Biochemist: Let's start with the sequences. The target is a HicB family antitoxin from an unclassified Castellaniella, and what we have may be just one domain of it.
Target: MSNVLEYKGYLGTVEFSVEDNCLCGKVEFINDLILFEGTSIKEIQQAFRDAIDHYLQSCAARQVPPEHPFKGSFNVRVGRDLHQKAAYEARRRGVALNELIIQALKNEMRASG
Starting binder, a nanobody: EVQLVESGGGLVQPGGSLRLSCAASGFTSSRQVDAWFRQAPGKEREGVSGIRPSSGITYYADSVKGRFTISSDNAKNTVYLQMNSLRPEDTAVYYCARLIFRSRFLWFGGDYHYWGKGTLVTVSS

In silico complex, binder last:
Amino acid sequence: MSNVLEYKGYLGTVEFSVEDNCLCGKVEFINDLILFEGTSIKEIQQAFRDAIDHYLQSCAARQVPPEHPFKGSFNVRVGRDLHQKAAYEARRRGVALNELIIQALKNEMRASG
Amino acid sequence: EVQLVESGGGLVQPGGSLRLSCAASGFTSSRQVDAWFRQAPGKEREGVSGIRPSSGITYYADSVKGRFTISSDNAKNTVYLQMNSLRPEDTAVYYCARLIFRSRFLWFGGDYHYWGKGTLVTVSS
Repeated sequence: MSNVLEYKGYLGTVEFSVEDNCLCGKVEFINDLILFEGTSIKEIQQAFRDAIDHYLQSCAARQVPPEHPFKGSFNVRVGRDLHQKAAYEARRRGVALNELIIQALKNEMRASG
Repeated sequence: EVQLVESGGGLVQPGGSLRLSCAASGFTSSRQVDAWFRQAPGKEREGVSGIRPSSGITYYADSVKGRFTISSDNAKNTVYLQMNSLRPEDTAVYYCARLIFRSRFLWFGGDYHYWGKGTLVTVSS
């Protein structure tokens, strides 16, 4: 994604609005809704960092663990047919289904590169 | 003072559609964001969608992208959530919320904002 900000492991996306005369951002890949905005690239970058710092400080003050994106696991719904094909292939290779899927993702990420 | 009243909840079958409305009264601002949150039994409240009524810029949680559409009617001070392709996991009390940026960011989960009383959506066979 070409308009992605990163800070302390969090990602934010930015959209431009002529009507609001602003850059409008959202923190991605968490279930909460964290928004930020700025009128320049420098300003929205700082707003993103400030949003994340505020979120983390507030979670610490409330003694609640902050939500983190990219825990290393996720759920997908692949459908019965693909599930069966993947299970057969994993058994044929002598690996767990999980390992087959990890390798397939690695291959796709290298090809998309 | 801002007051928010949700309506349009109900019982619907999986795959069905509902349209929620949030009628607001009170002041408005070019820096406001109106949002929908939901809370399922036994779960924490989570963000669903938001909109900047001044420009129409929208935000969606990943779990509802492509199925839900937020919109606003500024003349009526009303925000809508069109929910299509509903699933049992969409069952929750849906809340309308309004917040106005005072700084360059906001966090709906922890920052002060105005809340409606909620409307129940049940997706069940």
How does the binder sit?

Structural biologist: Mainly through CDR3. Its backbone pairs with the target's Leu33, Leu35 and Glu37, and binder Phe101 and Leu106 pack along that stretch. Binder Phe105 and Trp107 also cover a target helix, around Asp50, His54 and Tyr55. CDR1 and CDR2 bring charge and polarity: binder Arg31 and Arg52 form salt bridges with the target's Glu37, Arg52 forms another with Asp20, and Ser54 and Ser55 hydrogen-bond to Asp20. All of this, including every binding change we discuss, comes from a computer model judging predicted complexes, not from measurement.

Biochemist: What does A35M + Y59W + R104H do, with one mutation in each CDR?

Structural biologist: Predicted affinity is lower, so the starting design stays the incumbent. Arg104 has a salt bridge with the target's Glu43; His104 gives it up and packs on Ala47, keeping the backbone pairing with Glu37. Met35 gains packing on Leu33, where Ala35 has no steady contact, and Trp59 covers Lys26 and Leu35 just as Tyr59 does. Elsewhere, binder Phe108 loses its packing on Leu33. The contacts don't show which of the three mutations costs most.

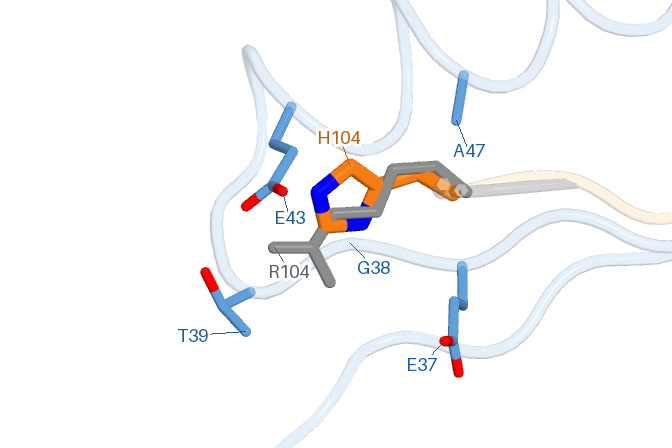
Close-up of R104H with the target's Glu37, Gly38, Thr39, Glu43 and Ala47; the old side chain is gray, the new one orange and the target's residues blue. Here and below, any dashes link polar atoms that lie close in one sampled model; the text follows the consensus of the predictions, so the two can differ.

Biochemist: And F105Y, alone, in CDR3?

Structural biologist: This one is predicted to be helpful, and it becomes the incumbent. Tyr105 packs on the same target residues as Phe105: Phe36, Asp50, Ala51 and His54. The added hydroxyl probably suits a spot that includes polar Asp50 and His54, although no new hydrogen bond appears.

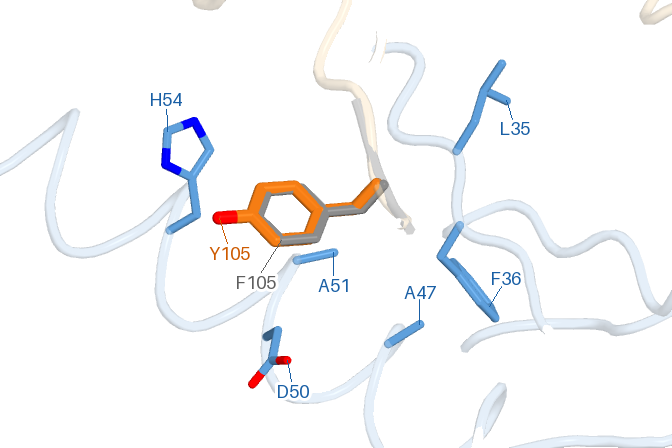
Close-up of F105Y with the target's Leu35, Phe36, Ala47, Asp50, Ala51 and His54.

Biochemist: Next is S55Q + G109A, in CDR2 and CDR3.

Structural biologist: Predicted affinity is much lower, and the incumbent stays. Ser55 hydrogen-bonds to the target's Asp20, while Gly109 only grazes Asp32 and Arg62. The model can't place this variant reliably, so its new contacts can't be read. Glutamine may simply be too large where serine fits, but G109A came with it and could share the blame.

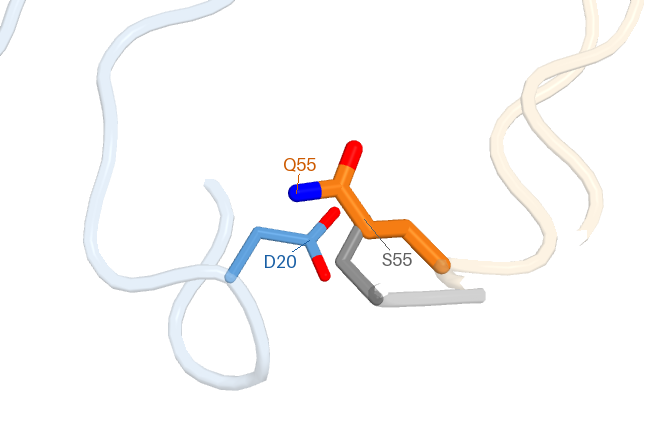
Close-up of S55Q with the target's Asp20.

Biochemist: How about F101L + G110D, both in CDR3?

Structural biologist: The pair is predicted to be helpful, so both mutations are carried forward. Leu101 still packs on the target's Glu37 but loses Phe101's hold on Leu35. Asp110 packs on His54 and hydrogen-bonds to it, whereas Gly110 only skims Arg62. Binder Asp62 and Ser63, in the framework, also gain hydrogen bonds to Asn31, while Trp107 loses its packing on Asp32. A polar, acidic side chain beside a histidine is a likely source of the gain, though the pair was never split.

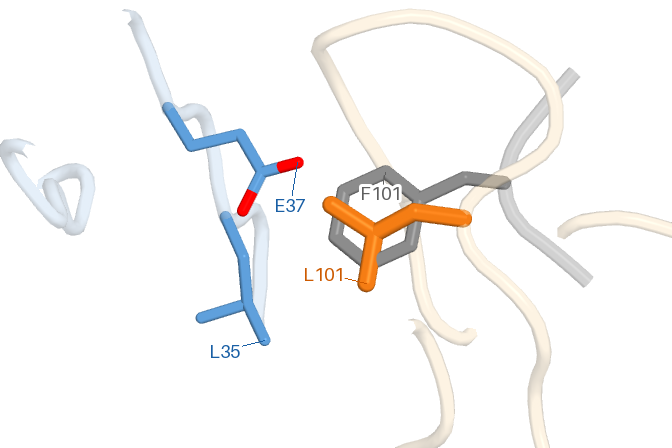
Close-up of F101L with the target's Leu35 and Glu37.

Biochemist: Now I57R + L101F + R104S. The middle one restores the starting residue.

Structural biologist: Predicted affinity rises again, and this variant is the new incumbent with all three mutations. Ile57, in CDR2, packs on the target's Glu15 and Cys24; Arg57 keeps Glu15 and adds a salt bridge with it. Phe101 packs on Leu35, Phe36 and Glu37, where Leu101 has only Glu37. Ser104 keeps the backbone pairing with Glu37 but trades Arg104's packing on Glu43 for Ala47. There are losses too: binder Val33 leaves Leu35, and Tyr59 leaves Lys26. The new opposite-charge pair at Glu15 probably helps, but the three mutations can't be ranked.

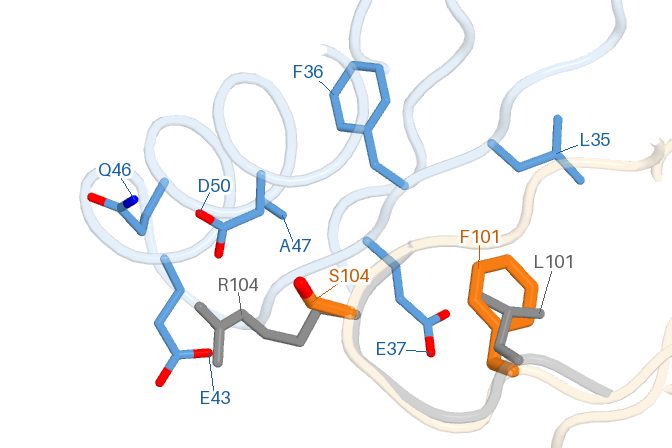
Close-up of R104S and L101F with the target's Leu35, Phe36, Glu37, Glu43, Gln46, Ala47 and Asp50.

Biochemist: What happens with R102E + S103G + W107Y, all in CDR3?

Structural biologist: It is predicted to be very harmful, so the incumbent stands. Arg102 and Ser103 have no steady contact with the target; Glu102 has none either, and Gly103 just brushes Glu37. Tyr107 keeps Trp107's packing on Ile34, His54, Tyr55 and Ser58, adds Asp32, and hydrogen-bonds to Arg62 instead of packing on it. Binder Arg57 loses its packing on Glu15, and Gly109 its backbone hydrogen bond to Arg62. Those contacts don't account for so large a drop.

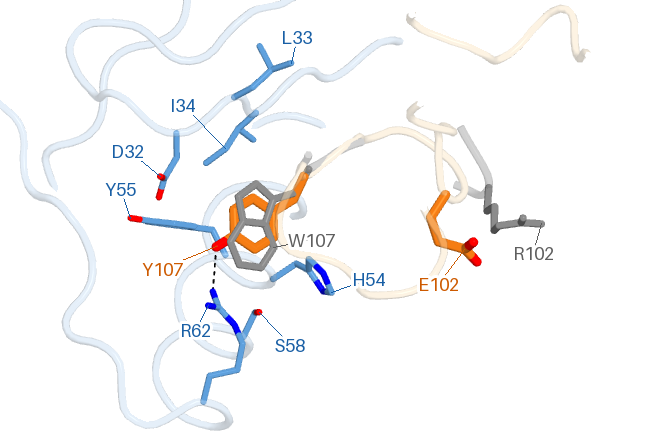
Close-up of W107Y and R102E with the target's Asp32, Leu33, Ile34, His54, Tyr55, Ser58 and Arg62.

Biochemist: Y105R, by itself?

Structural biologist: Predicted affinity falls steeply, and the incumbent is kept. Tyr105 packs on the target's Phe36, Asp50, Ala51 and His54, but the model finds no dependable placement for the arginine variant. A likely reason is that arginine has no aromatic ring to replace tyrosine's.

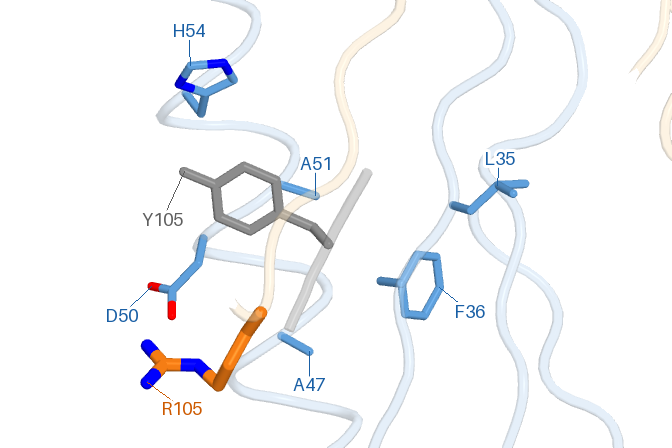
Close-up of Y105R, the variant laid onto the earlier design's pose, with the target's Leu35, Phe36, Ala47, Asp50, Ala51 and His54.

Biochemist: And S30P, in CDR1?

Structural biologist: Also much lower predicted affinity; the incumbent remains. Neither Ser30 nor Pro30 has a steady contact with the target. Further away, binder Arg57 loses its packing on Glu15 and Trp107 its packing on His54, while Asp111 gains a salt bridge with Arg62. Proline is rigid and may disturb the loop, but the contacts don't show that directly.

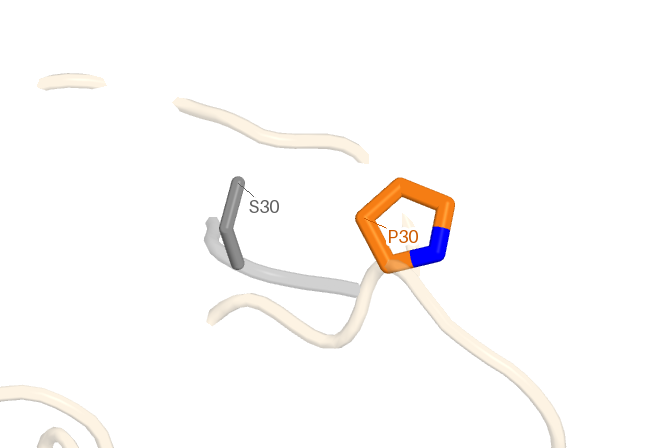
Close-up of S30P, the old binder laid onto the new pose, with no target residue close enough to be drawn.

Biochemist: W107Y + D111A, then?

Structural biologist: The pair is predicted to be harmless: affinity is about level, and the incumbent stays. Tyr107 packs on the target's Asp32, Ile34, His54, Tyr55 and Ser58 and hydrogen-bonds to Arg62, which Trp107 packs on. Ala111 loses only Asp111's faint touch on Arg62. Binder Glu44 gains a salt bridge with Arg62 as Gly109 loses its backbone hydrogen bond there, so gains and losses seem to balance.

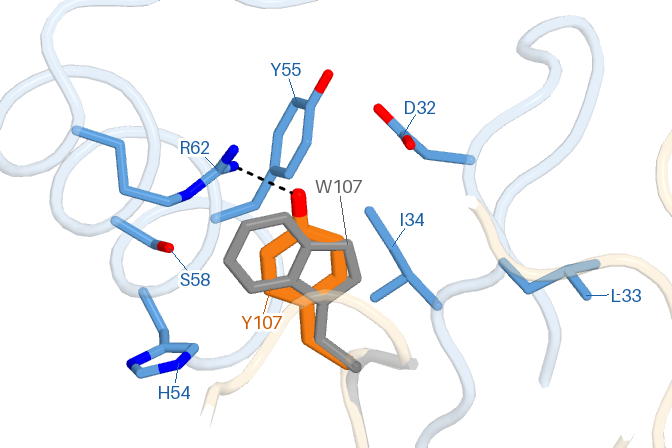
Close-up of W107Y with the target's Asp32, Leu33, Ile34, His54, Tyr55, Ser58 and Arg62.

Biochemist: Y105F puts back the starting residue at that position. What does it do here?

Structural biologist: Predicted affinity is much lower, so Tyr105 stays. Phe105 no longer packs on the target's Phe36, Asp50, Ala51 and His54; it pairs through its backbone with Leu35 and packs there instead. Binder Trp107 also comes off His54, and Phe108 off Leu35. Only a hydroxyl is removed, so that polar group probably matters here.

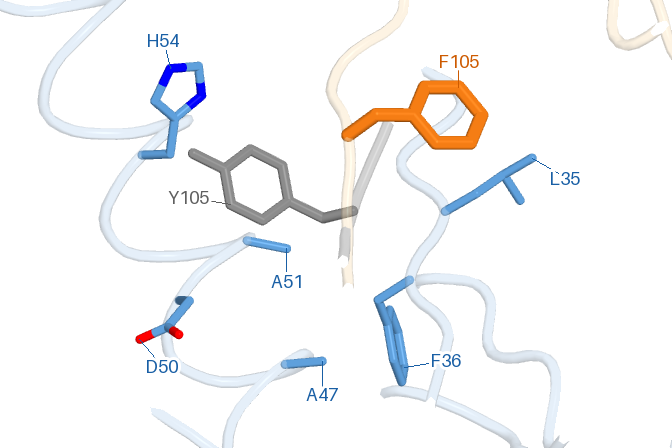
Close-up of Y105F with the target's Leu35, Phe36, Ala47, Asp50, Ala51 and His54.

Biochemist: Can we see W107Y on its own?

Structural biologist: Alone, it leaves predicted affinity essentially unchanged, and the incumbent holds. Tyr107 makes the same contacts as it does beside D111A, including the hydrogen bond to the target's Arg62, and the same exchange follows at binder Glu44 and Gly109. Either large aromatic seems to serve at this position.

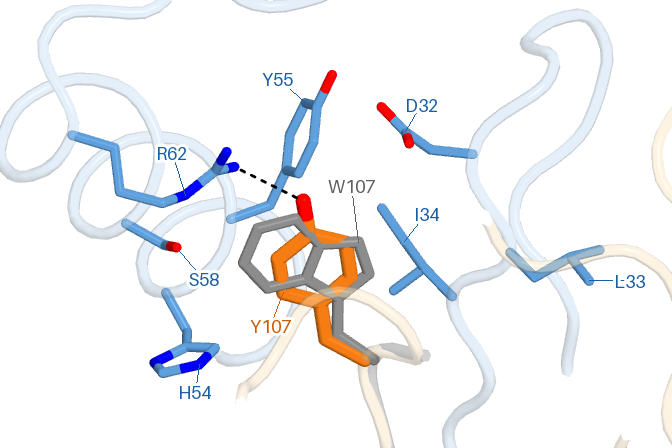
Close-up of W107Y as a single mutation, with the target's Asp32, Leu33, Ile34, His54, Tyr55, Ser58 and Arg62.

Biochemist: I100V + R102E, again in CDR3?

Structural biologist: Very harmful, by prediction, and the incumbent stays. None of the old or new side chains has a steady contact with the target, so the contacts offer no explanation. R102E also appears in the earlier losing trio with S103G and W107Y. Reversing that charge is therefore a suspect, but no variant isolates it.

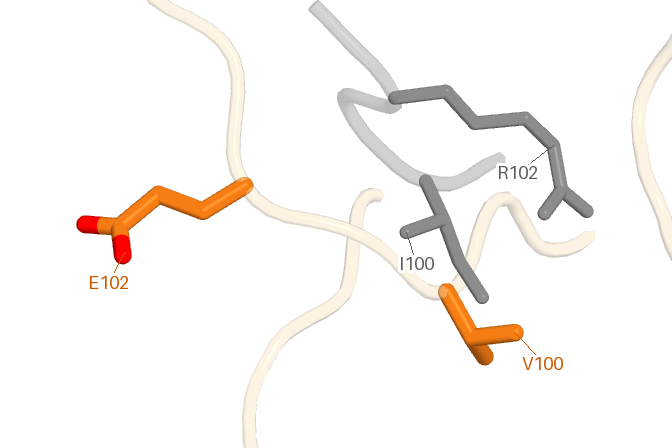
Close-up of I100V and R102E, the old binder laid onto the new pose, with no target residue close enough to be drawn.

Biochemist: Y59M + Y105I + D110S?

Structural biologist: Predicted affinity drops a long way, leaving the incumbent in place. Three contacts are at stake: Tyr59 on the target's Leu35, Tyr105 on Phe36, Asp50, Ala51 and His54, and Asp110 on His54. The variant isn't placed reliably. Isoleucine has neither tyrosine's ring nor its hydroxyl, which probably hurts, but the other two mutations may contribute.

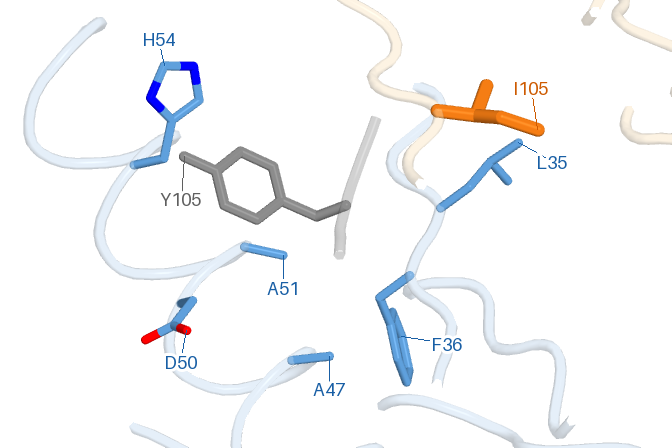
Close-up of Y105I, the variant laid onto the earlier design's pose, with the target's Leu35, Phe36, Ala47, Asp50, Ala51 and His54.

Biochemist: R52V + F101L + W107Y?

Structural biologist: This is another large predicted loss, and the incumbent survives it. Arg52 forms salt bridges with the target's Asp20 and Glu37, which uncharged valine cannot do. Phe101 packs on Leu35, Phe36 and Glu37. The new pose is unreliable, but since W107Y alone is harmless, suspicion falls on R52V, F101L or both.

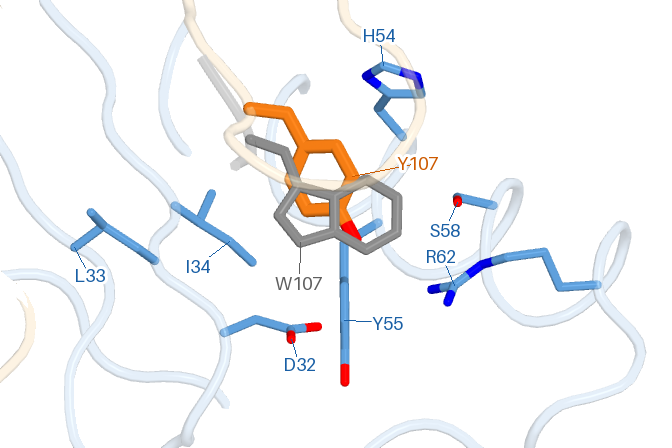
Close-up of W107Y, here within the triple variant, with the target's Asp32, Leu33, Ile34, His54, Tyr55, Ser58 and Arg62.

Biochemist: S55I + F101M?

Structural biologist: Predicted affinity is far lower, so neither mutation is kept. Ser55 packs on the target's Glu19 and hydrogen-bonds to Asp20; Ile55 only packs on Asp20, its side chain being unable to hydrogen-bond. Met101 keeps Glu37 but loses Leu35 and Phe36. The salt bridges from binder Arg31 to Glu37 and from Arg52 to Asp20 vanish as well, which probably adds to the cost.

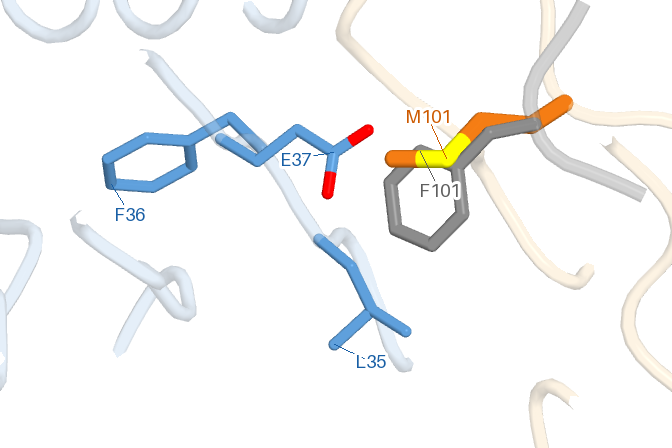
Close-up of F101M with the target's Leu35, Phe36 and Glu37.

Biochemist: And F101L + Y105N?

Structural biologist: Predicted to be very harmful; the incumbent is unchanged. Both aromatic rings go, one from the target's Leu35, Phe36 and Glu37, the other from Phe36, Asp50, Ala51 and His54. The model can't settle the variant's pose. Asparagine is polar but has no ring, which probably isn't enough at 105.

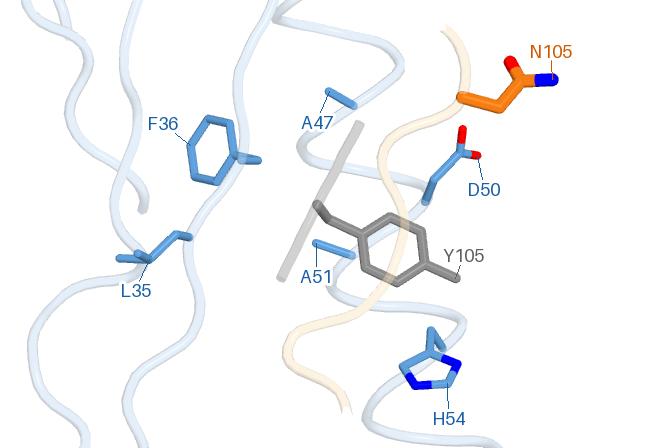
Close-up of Y105N, the variant laid onto the earlier design's pose, with the target's Leu35, Phe36, Ala47, Asp50, Ala51 and His54.

Biochemist: So which design finishes on top?

Structural biologist: The one set by I57R + L101F + R104S. Against the start it carries I57R, R104S, F105Y and G110D, with Phe101 back where it began. Its predicted affinity is much higher than the starting design's, and the model is confident of its interface.
Final design: EVQLVESGGGLVQPGGSLRLSCAASGFTSSRQVDAWFRQAPGKEREGVSGIRPSSGRTYYADSVKGRFTISSDNAKNTVYLQMNSLRPEDTAVYYCARLIFRSSYLWFGDDYHYWGKGTLVTVSS

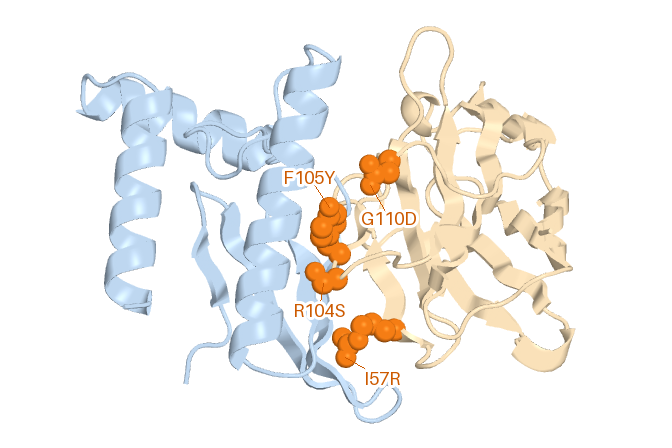
The whole final complex, target pale blue and binder pale orange, with the side chains that differ from the start as orange spheres.

Biochemist: What, then, does this target want from a binder?

Structural biologist: The predictions favor tyrosine at 105 most clearly. It needs both ring and hydroxyl against the target's Phe36, Asp50, Ala51 and His54: phenylalanine and arginine each fail alone, and isoleucine and asparagine fail in combinations. Position 107 wants a large aromatic, tryptophan or tyrosine. Phenylalanine looks best at 101, over Leu35 and Phe36, with some doubt, because leucine also came in with a winning pair.

Around the target's acidic residues, the predictions favor arginine at 52 for Asp20 and Glu37, and at 57 for Glu15. They also favor a small, polar serine at 55 and an aspartate at 110 facing His54, though those four were only tested alongside other mutations. At 104, serine does well without arginine's link to Glu43, so the backbone pairing with Glu37 may matter more than that side chain.

As for what to avoid: proline at 30, and probably glutamate at 102, even though neither position touches the target. A residue without contacts isn't necessarily free to change.